Designing a minibinder against ribosomal protein L19

The target is 50S ribosomal protein L19 from Streptococcus.

Target sequence: MQVEIKNIIQTDKQTETIREVHDCQLGQKNGMAYILYQNTDKERVLLKYKEQELLMVRYSEPRTIMSFQEDRLTAAQIPTPLGLQKLTVETTRLFIQPENQYIAADYVLKQAETEDVFARYQLTISWY

Starting binder sequence: NEEEELIEEIIDIFIRYASGNISPEELIKLLKELLKNHGSKEVTKFVYRALRRYLRRFFFRKR

Here is the predicted structure of the unmutated complex.
Amino acid sequence: MQVEIKNIIQTDKQTETIREVHDCQLGQKNGMAYILYQNTDKERVLLKYKEQELLMVRYSEPRTIMSFQEDRLTAAQIPTPLGLQKLTVETTRLFIQPENQYIAADYVLKQAETEDVFARYQLTISWY
Amino acid sequence: NEEEELIEEIIDIFIRYASGNISPEELIKLLKELLKNHGSKEVTKFVYRALRRYLRRFFFRKR
């Protein structure tokens, strides 16, 4: 199985497209489906989803989690050499269509304390 | 050119630290060397720009 992850990233100055294709493993546990792959840095990434929720776990040290729920604000805390950075994920659309092996999420990444927008994102996940 | 090289160098330092390839002491040493070579205002500006770029792509990386 392979998973394709495409993200169109928009800032004030530019639009950038990132496309990754990885070998993956599929599974189900506790009412959630998952997709497990290694990223280009050889770190495991776990995508977990159910009807209206997507969770992305990067197995860094410490683990980093990004959650997506339509029309909701979720928190992301990202460890950096300058300390733990607190970000807000604002998910404006979440479309989970497992029968077509497809997930799409539109979201905005913001600094939690200032609400400054880092970027706007159009994420698609396809597996085949 | 020179600015983008500095930003990418700082991002590389962030990646190496996050992956456990350099220690906190080595991180501080590398940042101090940047300060000596480029001045505190310039380094602060580019560290902030590097941090935003690093955070922007944290889950989705280009090689």

All structures here are computed, as is every verdict on whether binding rises, falls or holds; nothing is measured.

1. What do L55I and F58Y do to the starting binder? The modelled interface improves. The start has no reliable placement, but now I55, in helix 3, rests against target T80, Q85, L87 and F118. Y58, in the following loop, lies against target R58, T64, I78 and P79 and hydrogen-bonds to target S60 and, through backbone, R58. Its added hydroxyl may suit this partly polar patch, though either substitution could be responsible. This mutant becomes the parent sequence.

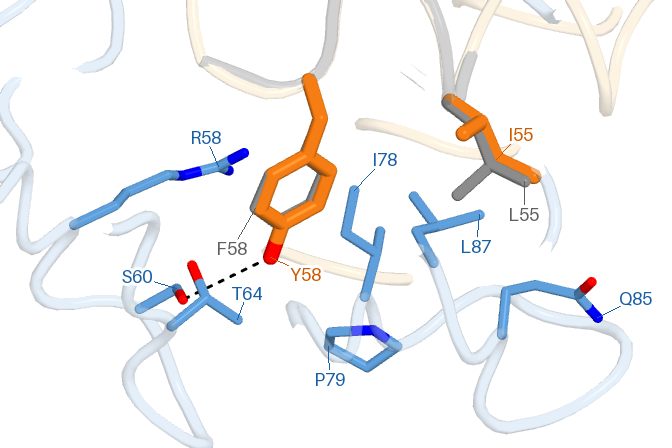
L55I and F58Y near target R58, S60, Q85 and L87, with old side chains gray, new ones orange and target residues blue. These views use one predicted model apiece and draw its polar contacts as dashes; only those that persist from model to model count as bonds in the text.

2. What follows from F14L, V47A and K62L? The modelled interaction gets much weaker, and no dependable pose remains. In the parent sequence, F14 meets target P81, V47 grazes target L82, and K62 forms a salt bridge with target E16. Leucine cannot supply that charge, which is one possible cause.

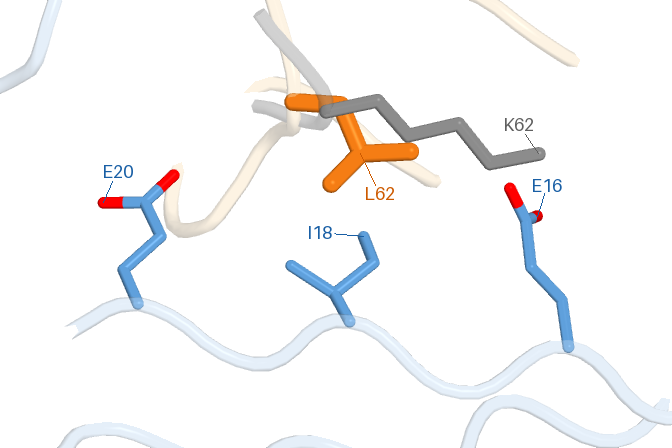
K62L beside target E16, I18 and E20.

3. How does the binder fare with I15M, R57L, F59L and K62Q? It is predicted to bind far more weakly, without a settled position. I15 had no regular partner, but R57 and K62 both paired with target E16, and F59 lay against target M56, R58, T64, I65 and M66. Removing both charges and the ring plausibly undermines neighboring anchors.

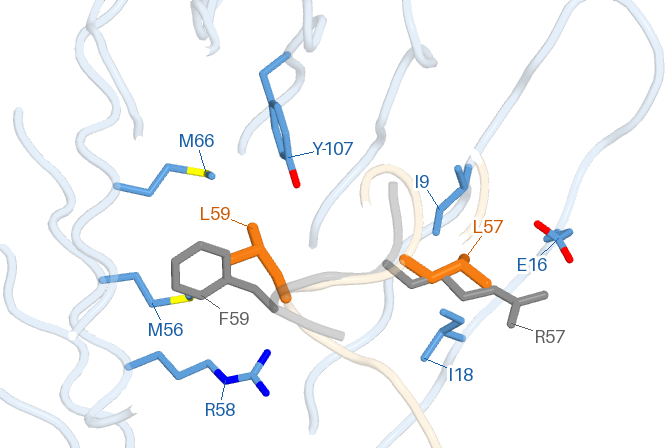
F59L and R57L with target E16, I18, M56, R58 and M66.

4. What happens with F14A, R56Y and F60Y? The modelled interface deteriorates sharply, leaving placement uncertain. Alanine removes the ring that met target P81. The tyrosines replace R56, which lay along target I9, T11 and A119, and F60, which sat among target I5, N7, I18, M56 and L123. They may fit these strand surfaces poorly, but their effects cannot be separated.

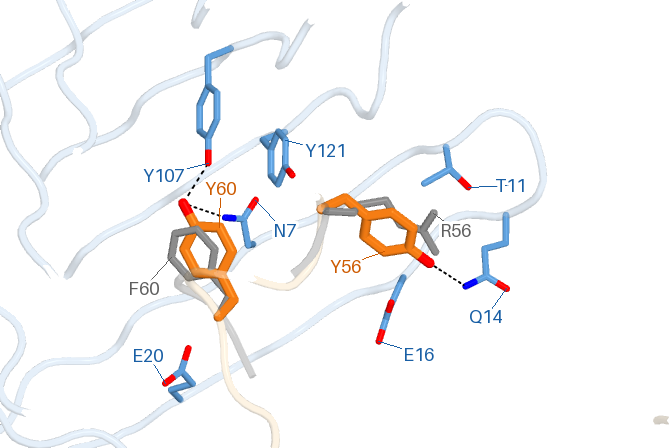
F60Y and R56Y near target N7, T11 and Y121.

5. Do Y17L and Y58V change the picture? Predicted binding weakens and the binder shifts. L17, in helix 1, still meets target P81. V58 keeps the backbone hydrogen bond to target R58 and touches target M66 and I78, but loses tyrosine's contacts with target S60, T64 and P79. A short nonpolar side chain probably cannot span this patch.

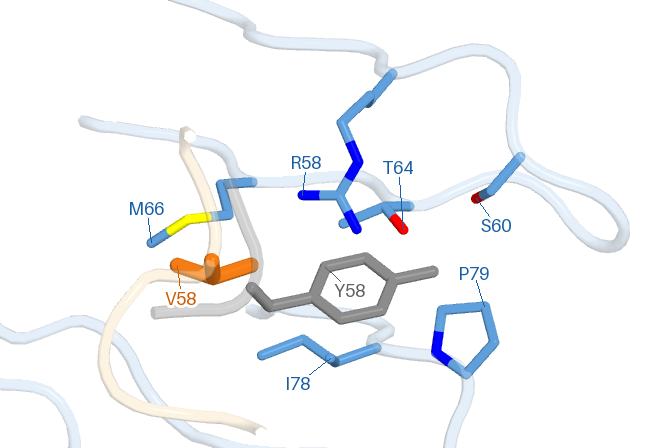
Y58V among target R58, S60, T64, M66, I78 and P79.

6. What about F14L, Y17H and Y58L? The mutant is predicted to bind much more weakly and cannot be placed reliably. F14 and Y17 both lay against target P81, and aromatic faces often stack well on proline. Altering both may disturb that arrangement, while leucine at 58 lacks the hydroxyl available to bond with target S60.

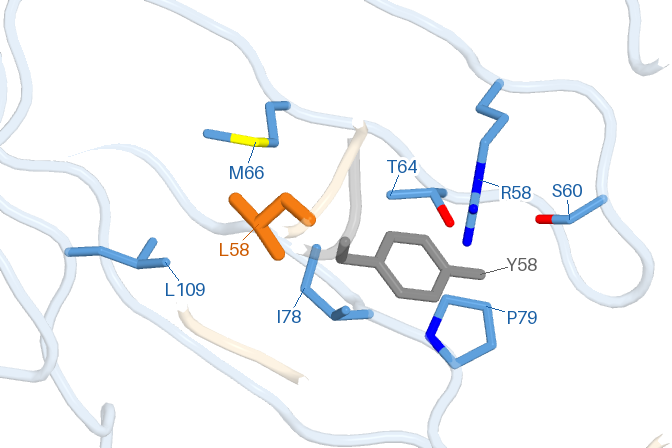
Y58L with target R58, S60, T64, I78 and P79.

7. Where do F14L, F59E, F60I and R63M lead? The modelled interaction gets weaker, in a shifted pose. L14 touches target P81 and L82. E59 forms a salt bridge with target R58 but leaves M56 and M66. I60 moves to target L109 and Y121, while M63, replacing an arginine that hardly made contact, takes over target I5, M56 and L123. The new contacts apparently do not repay those lost, including binder R57's salt bridge to target E16.

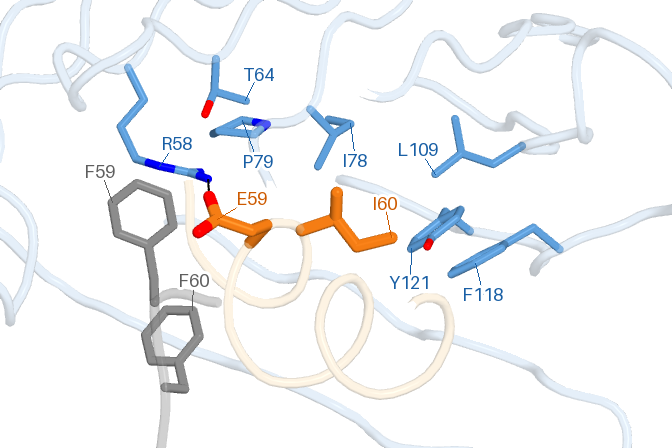
F60I and F59E near target R58, I78, L109 and Y121, with the old binder laid onto the new pose.

8. What is the effect of I15M and R56I? The modelled interface deteriorates. M15 only brushes target D41. I56 keeps target A119 and the backbone hydrogen bond to target Y121, but trades target I9 and T11 for F118. Isoleucine's branching close to the backbone may be awkward here, although M15 could also contribute.

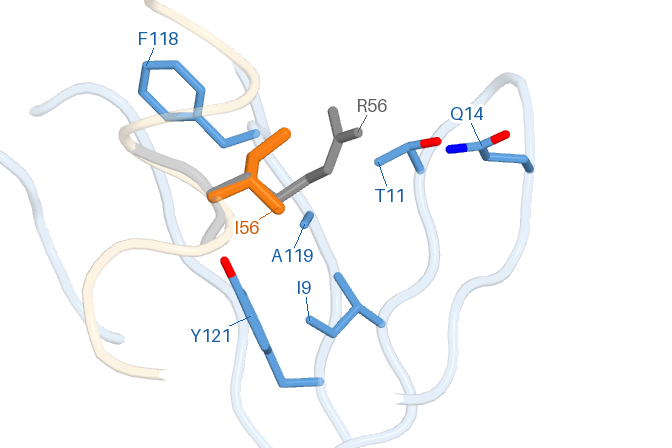
R56I beside target I9, T11, F118, A119 and Y121.

9. How does helix 3 respond to R52Y, Y54V and R56Y? Predicted binding falls steeply, and no convincing pose emerges. R52 had hydrogen-bonded to the backbone of target V117 and leaned on target F118, while Y54 covered target T80. Exchanging flexible arginines for rigid rings while shrinking residue 54 probably reshapes this face too much.

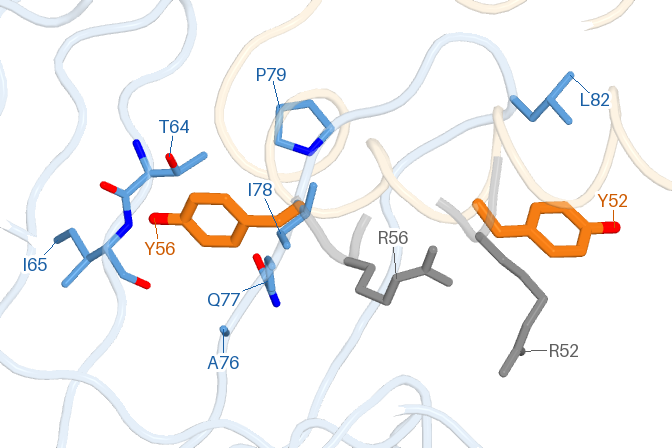
R56Y and R52Y with target T64, I78, P79 and L82, the mutant laid onto the earlier design's pose.

10. What comes of Y17F and R56A? Predicted binding is essentially unchanged, so the parent sequence stays. F17 still meets target P81. A56 touches only target Y121, while binder R52 gains a salt bridge to target D12 and binder R57 reaches target I18. The long side chain at 56 thus seems dispensable here, perhaps because its neighbors compensate.

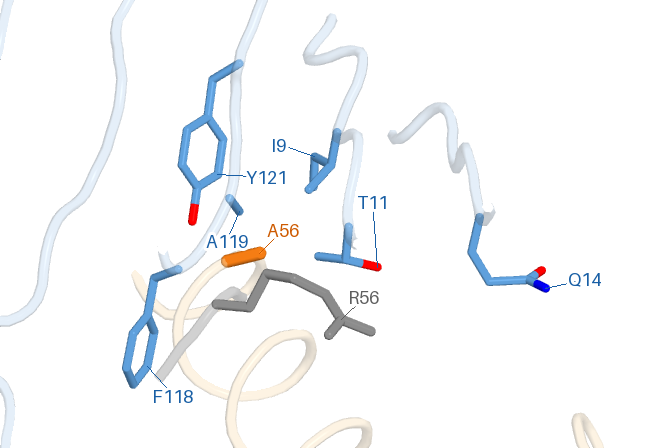
R56A with target I9, T11, A119 and Y121.

11. What do P24F and F59W bring? The mutant is predicted to bind more tightly and becomes the parent sequence. F24, in helix 2, just reaches target P81, where proline had no steady contact. W59 keeps phenylalanine's partners and adds target V57, suggesting that a broader ring suits the strand surface around target M56 and M66. Binder L27 also gains target P81, so the benefit may be shared.

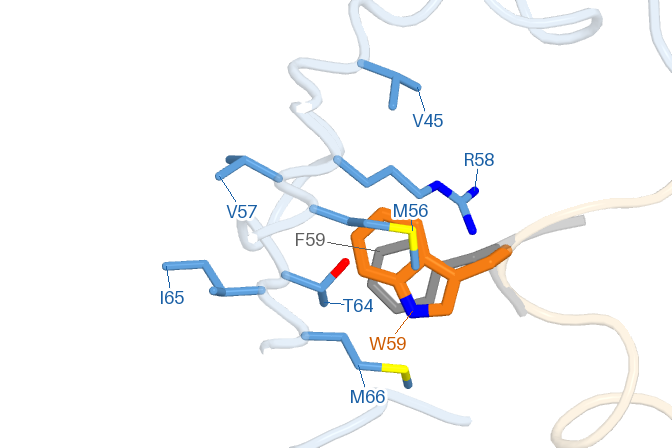
F59W against target M56, V57, R58, T64, I65 and M66.

12. What results from S19R, I28K, T44I and F60Q? The modelled interaction gets stronger, and all four are carried forward. R19 gains a salt bridge to target D41; positions 28 and 44 make no steady contact before or after. Q60 gives up target M56 and L123, keeps target I18, and hydrogen-bonds to target N7, E20 and the backbone of I5. Its amide, able to donate and accept, plausibly suits these polar neighbors.

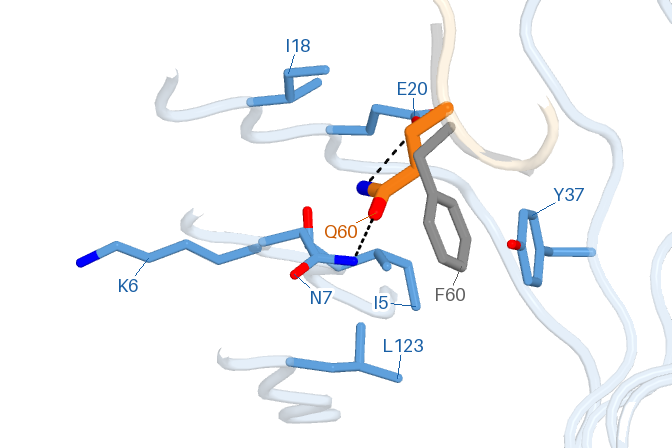
F60Q among target I5, N7, I18, E20 and L123.

13. How do L27S, L31V and R57H affect the complex? The modelled interface improves, giving a new parent sequence. S27 still touches target P81, and binder V31 and I13 now join it, while binder Y17 gains target P79. Smaller helix 2 side chains may let this target loop settle between the helices. H57 replaces the salt bridge to target E16 with a hydrogen bond, and binder R19 loses its bridge to target D41, so neither bridge appears essential.

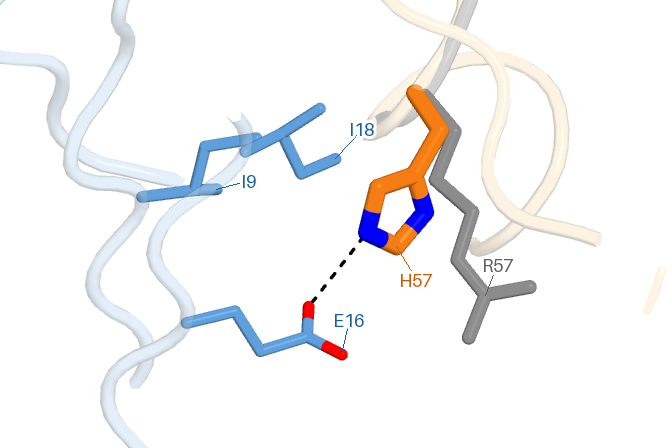
R57H beside target I9, E16 and I18.

14. What changes with K29E, V47L and Y54F? Predicted binding tightens, and this mutant takes over as the parent sequence. Position 29 remains without steady contact, L47 keeps target L82, and F54 keeps target T80. Nearby, binder Y17 and F24 gain target T80, and Y17 moves its hydrogen bond from the backbone of target E61 to that of P79. The fit around the loop may be closer, but the contacts do not show which substitution matters.

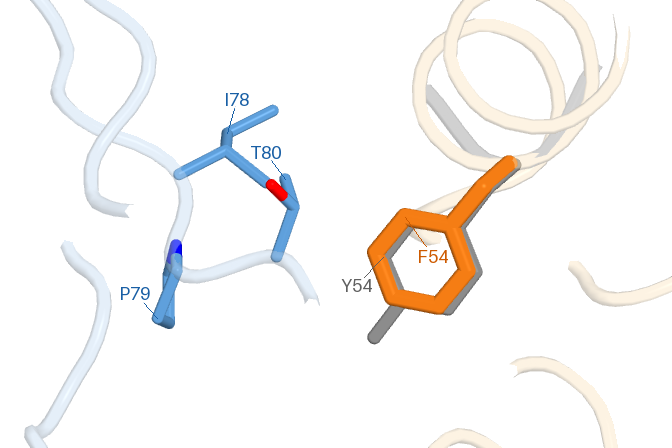
Y54F with target I78, P79 and T80.

15. What happens on introducing R19Y, F24L and F54L? The modelled interaction gets far weaker. F24 had spanned target P62, P79, T80 and G83, whereas L24 meets only P81, and L54 scarcely reaches target T80. Y19 exchanges a faint contact with target D41 for target E43, R58, Y59 and S60. Losing the two rings around the loop probably outweighs that gain.

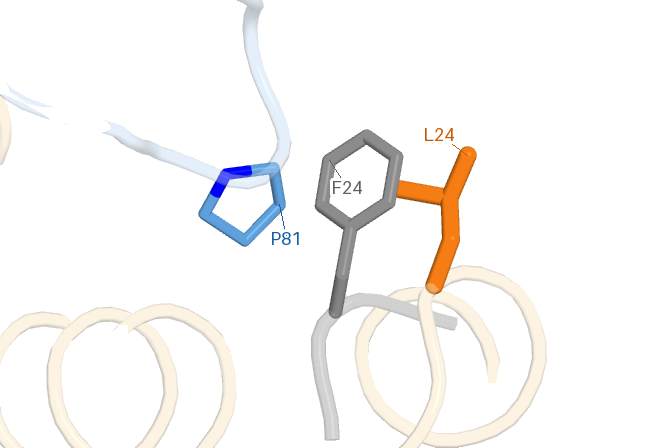
F24L near target P81, with the old binder laid onto the new pose.

16. How do F14A, F24M, L47F and L51F play out? The modelled interface deteriorates greatly. A14 retains target P81, and F51 retains target T80, L82 and Q85. However, M24 touches only target P81, F47 loses target L82, and binder Y17 lets go of target P79. Moving aromatic bulk from the first two helices to the third appears to spoil the fit around the loop.

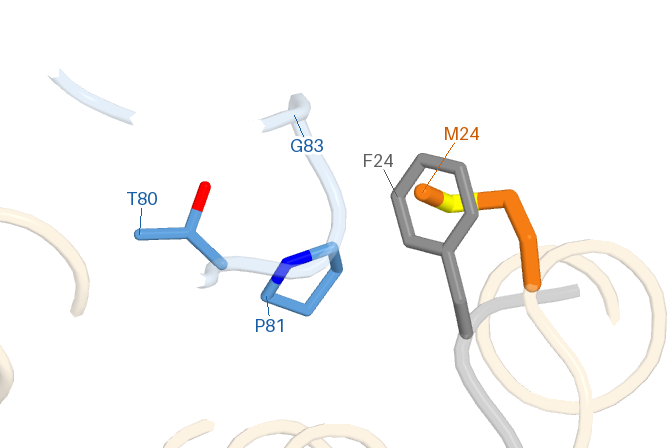
F24M near target T80, P81 and G83, with the old binder laid onto the new pose.

17. What do R56M, Y58T and W59R do? The mutant is predicted to bind far more weakly, with no trustworthy pose. Y58 and W59 had covered target R58, T64 and their neighbors. Threonine is much shorter, and arginine could bring a like charge near target R58. Since alanine was tolerated at 56 earlier, these ring losses are the likelier cause, though that remains an inference.

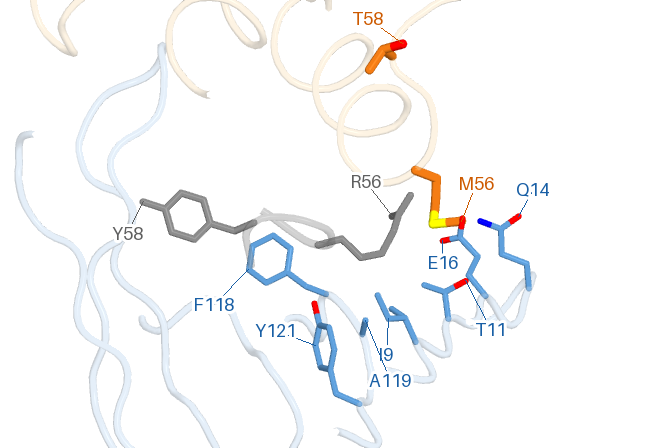
R56M and Y58T with target I9, T11, A119 and Y121, the mutant laid onto the earlier design's pose.

The best design overall is mutant 14, which carries the substitutions from mutants 1 and 11 through 14. It has a well-defined modelled interface and is predicted to bind far more tightly than the start.

Final binder sequence: NEEEELIEEIIDIFIRYARGNISFEESKELVKELLKNHGSKEVIKFLYRALRRFIRHYWQRKR

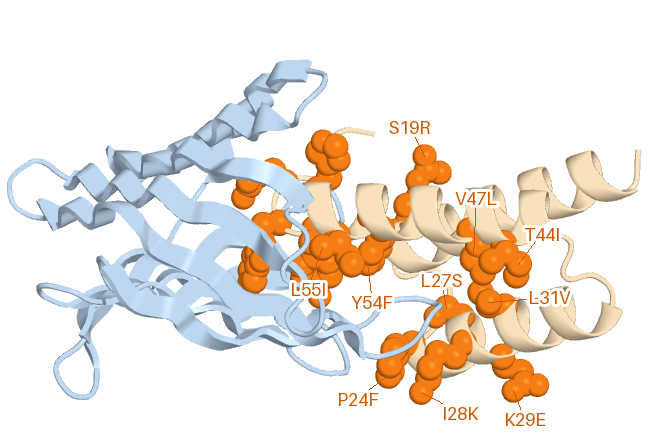
The final complex, with the target pale blue, the binder pale orange and side chains that differ from the start as orange spheres.

The predictions favor a binder that surrounds the target's P79 to G83 loop while covering the adjacent strands. Around the loop, they favor aromatic binder residues at 14, 17, 24 and 54, compact ones at 27 and 31, and aliphatic ones at 47, 51 and 55. On the strands, they favor Y58 and W59 over target R58, T64 and their nonpolar neighbors, with Q60 bonding to target N7. Binder H57 and K62 supply a hydrogen bond and a positive charge to target E16, R61 pairs with target D41, and R52 bonds to the backbone of target V117.

Mutants that lose the rings at binder positions 14, 24, 58 or 59, remove the charge at 62, or put tyrosine, isoleucine or methionine at 56 all fare worse in the models. Because every substitution came with others, these are patterns to avoid rather than proven effects of single residues.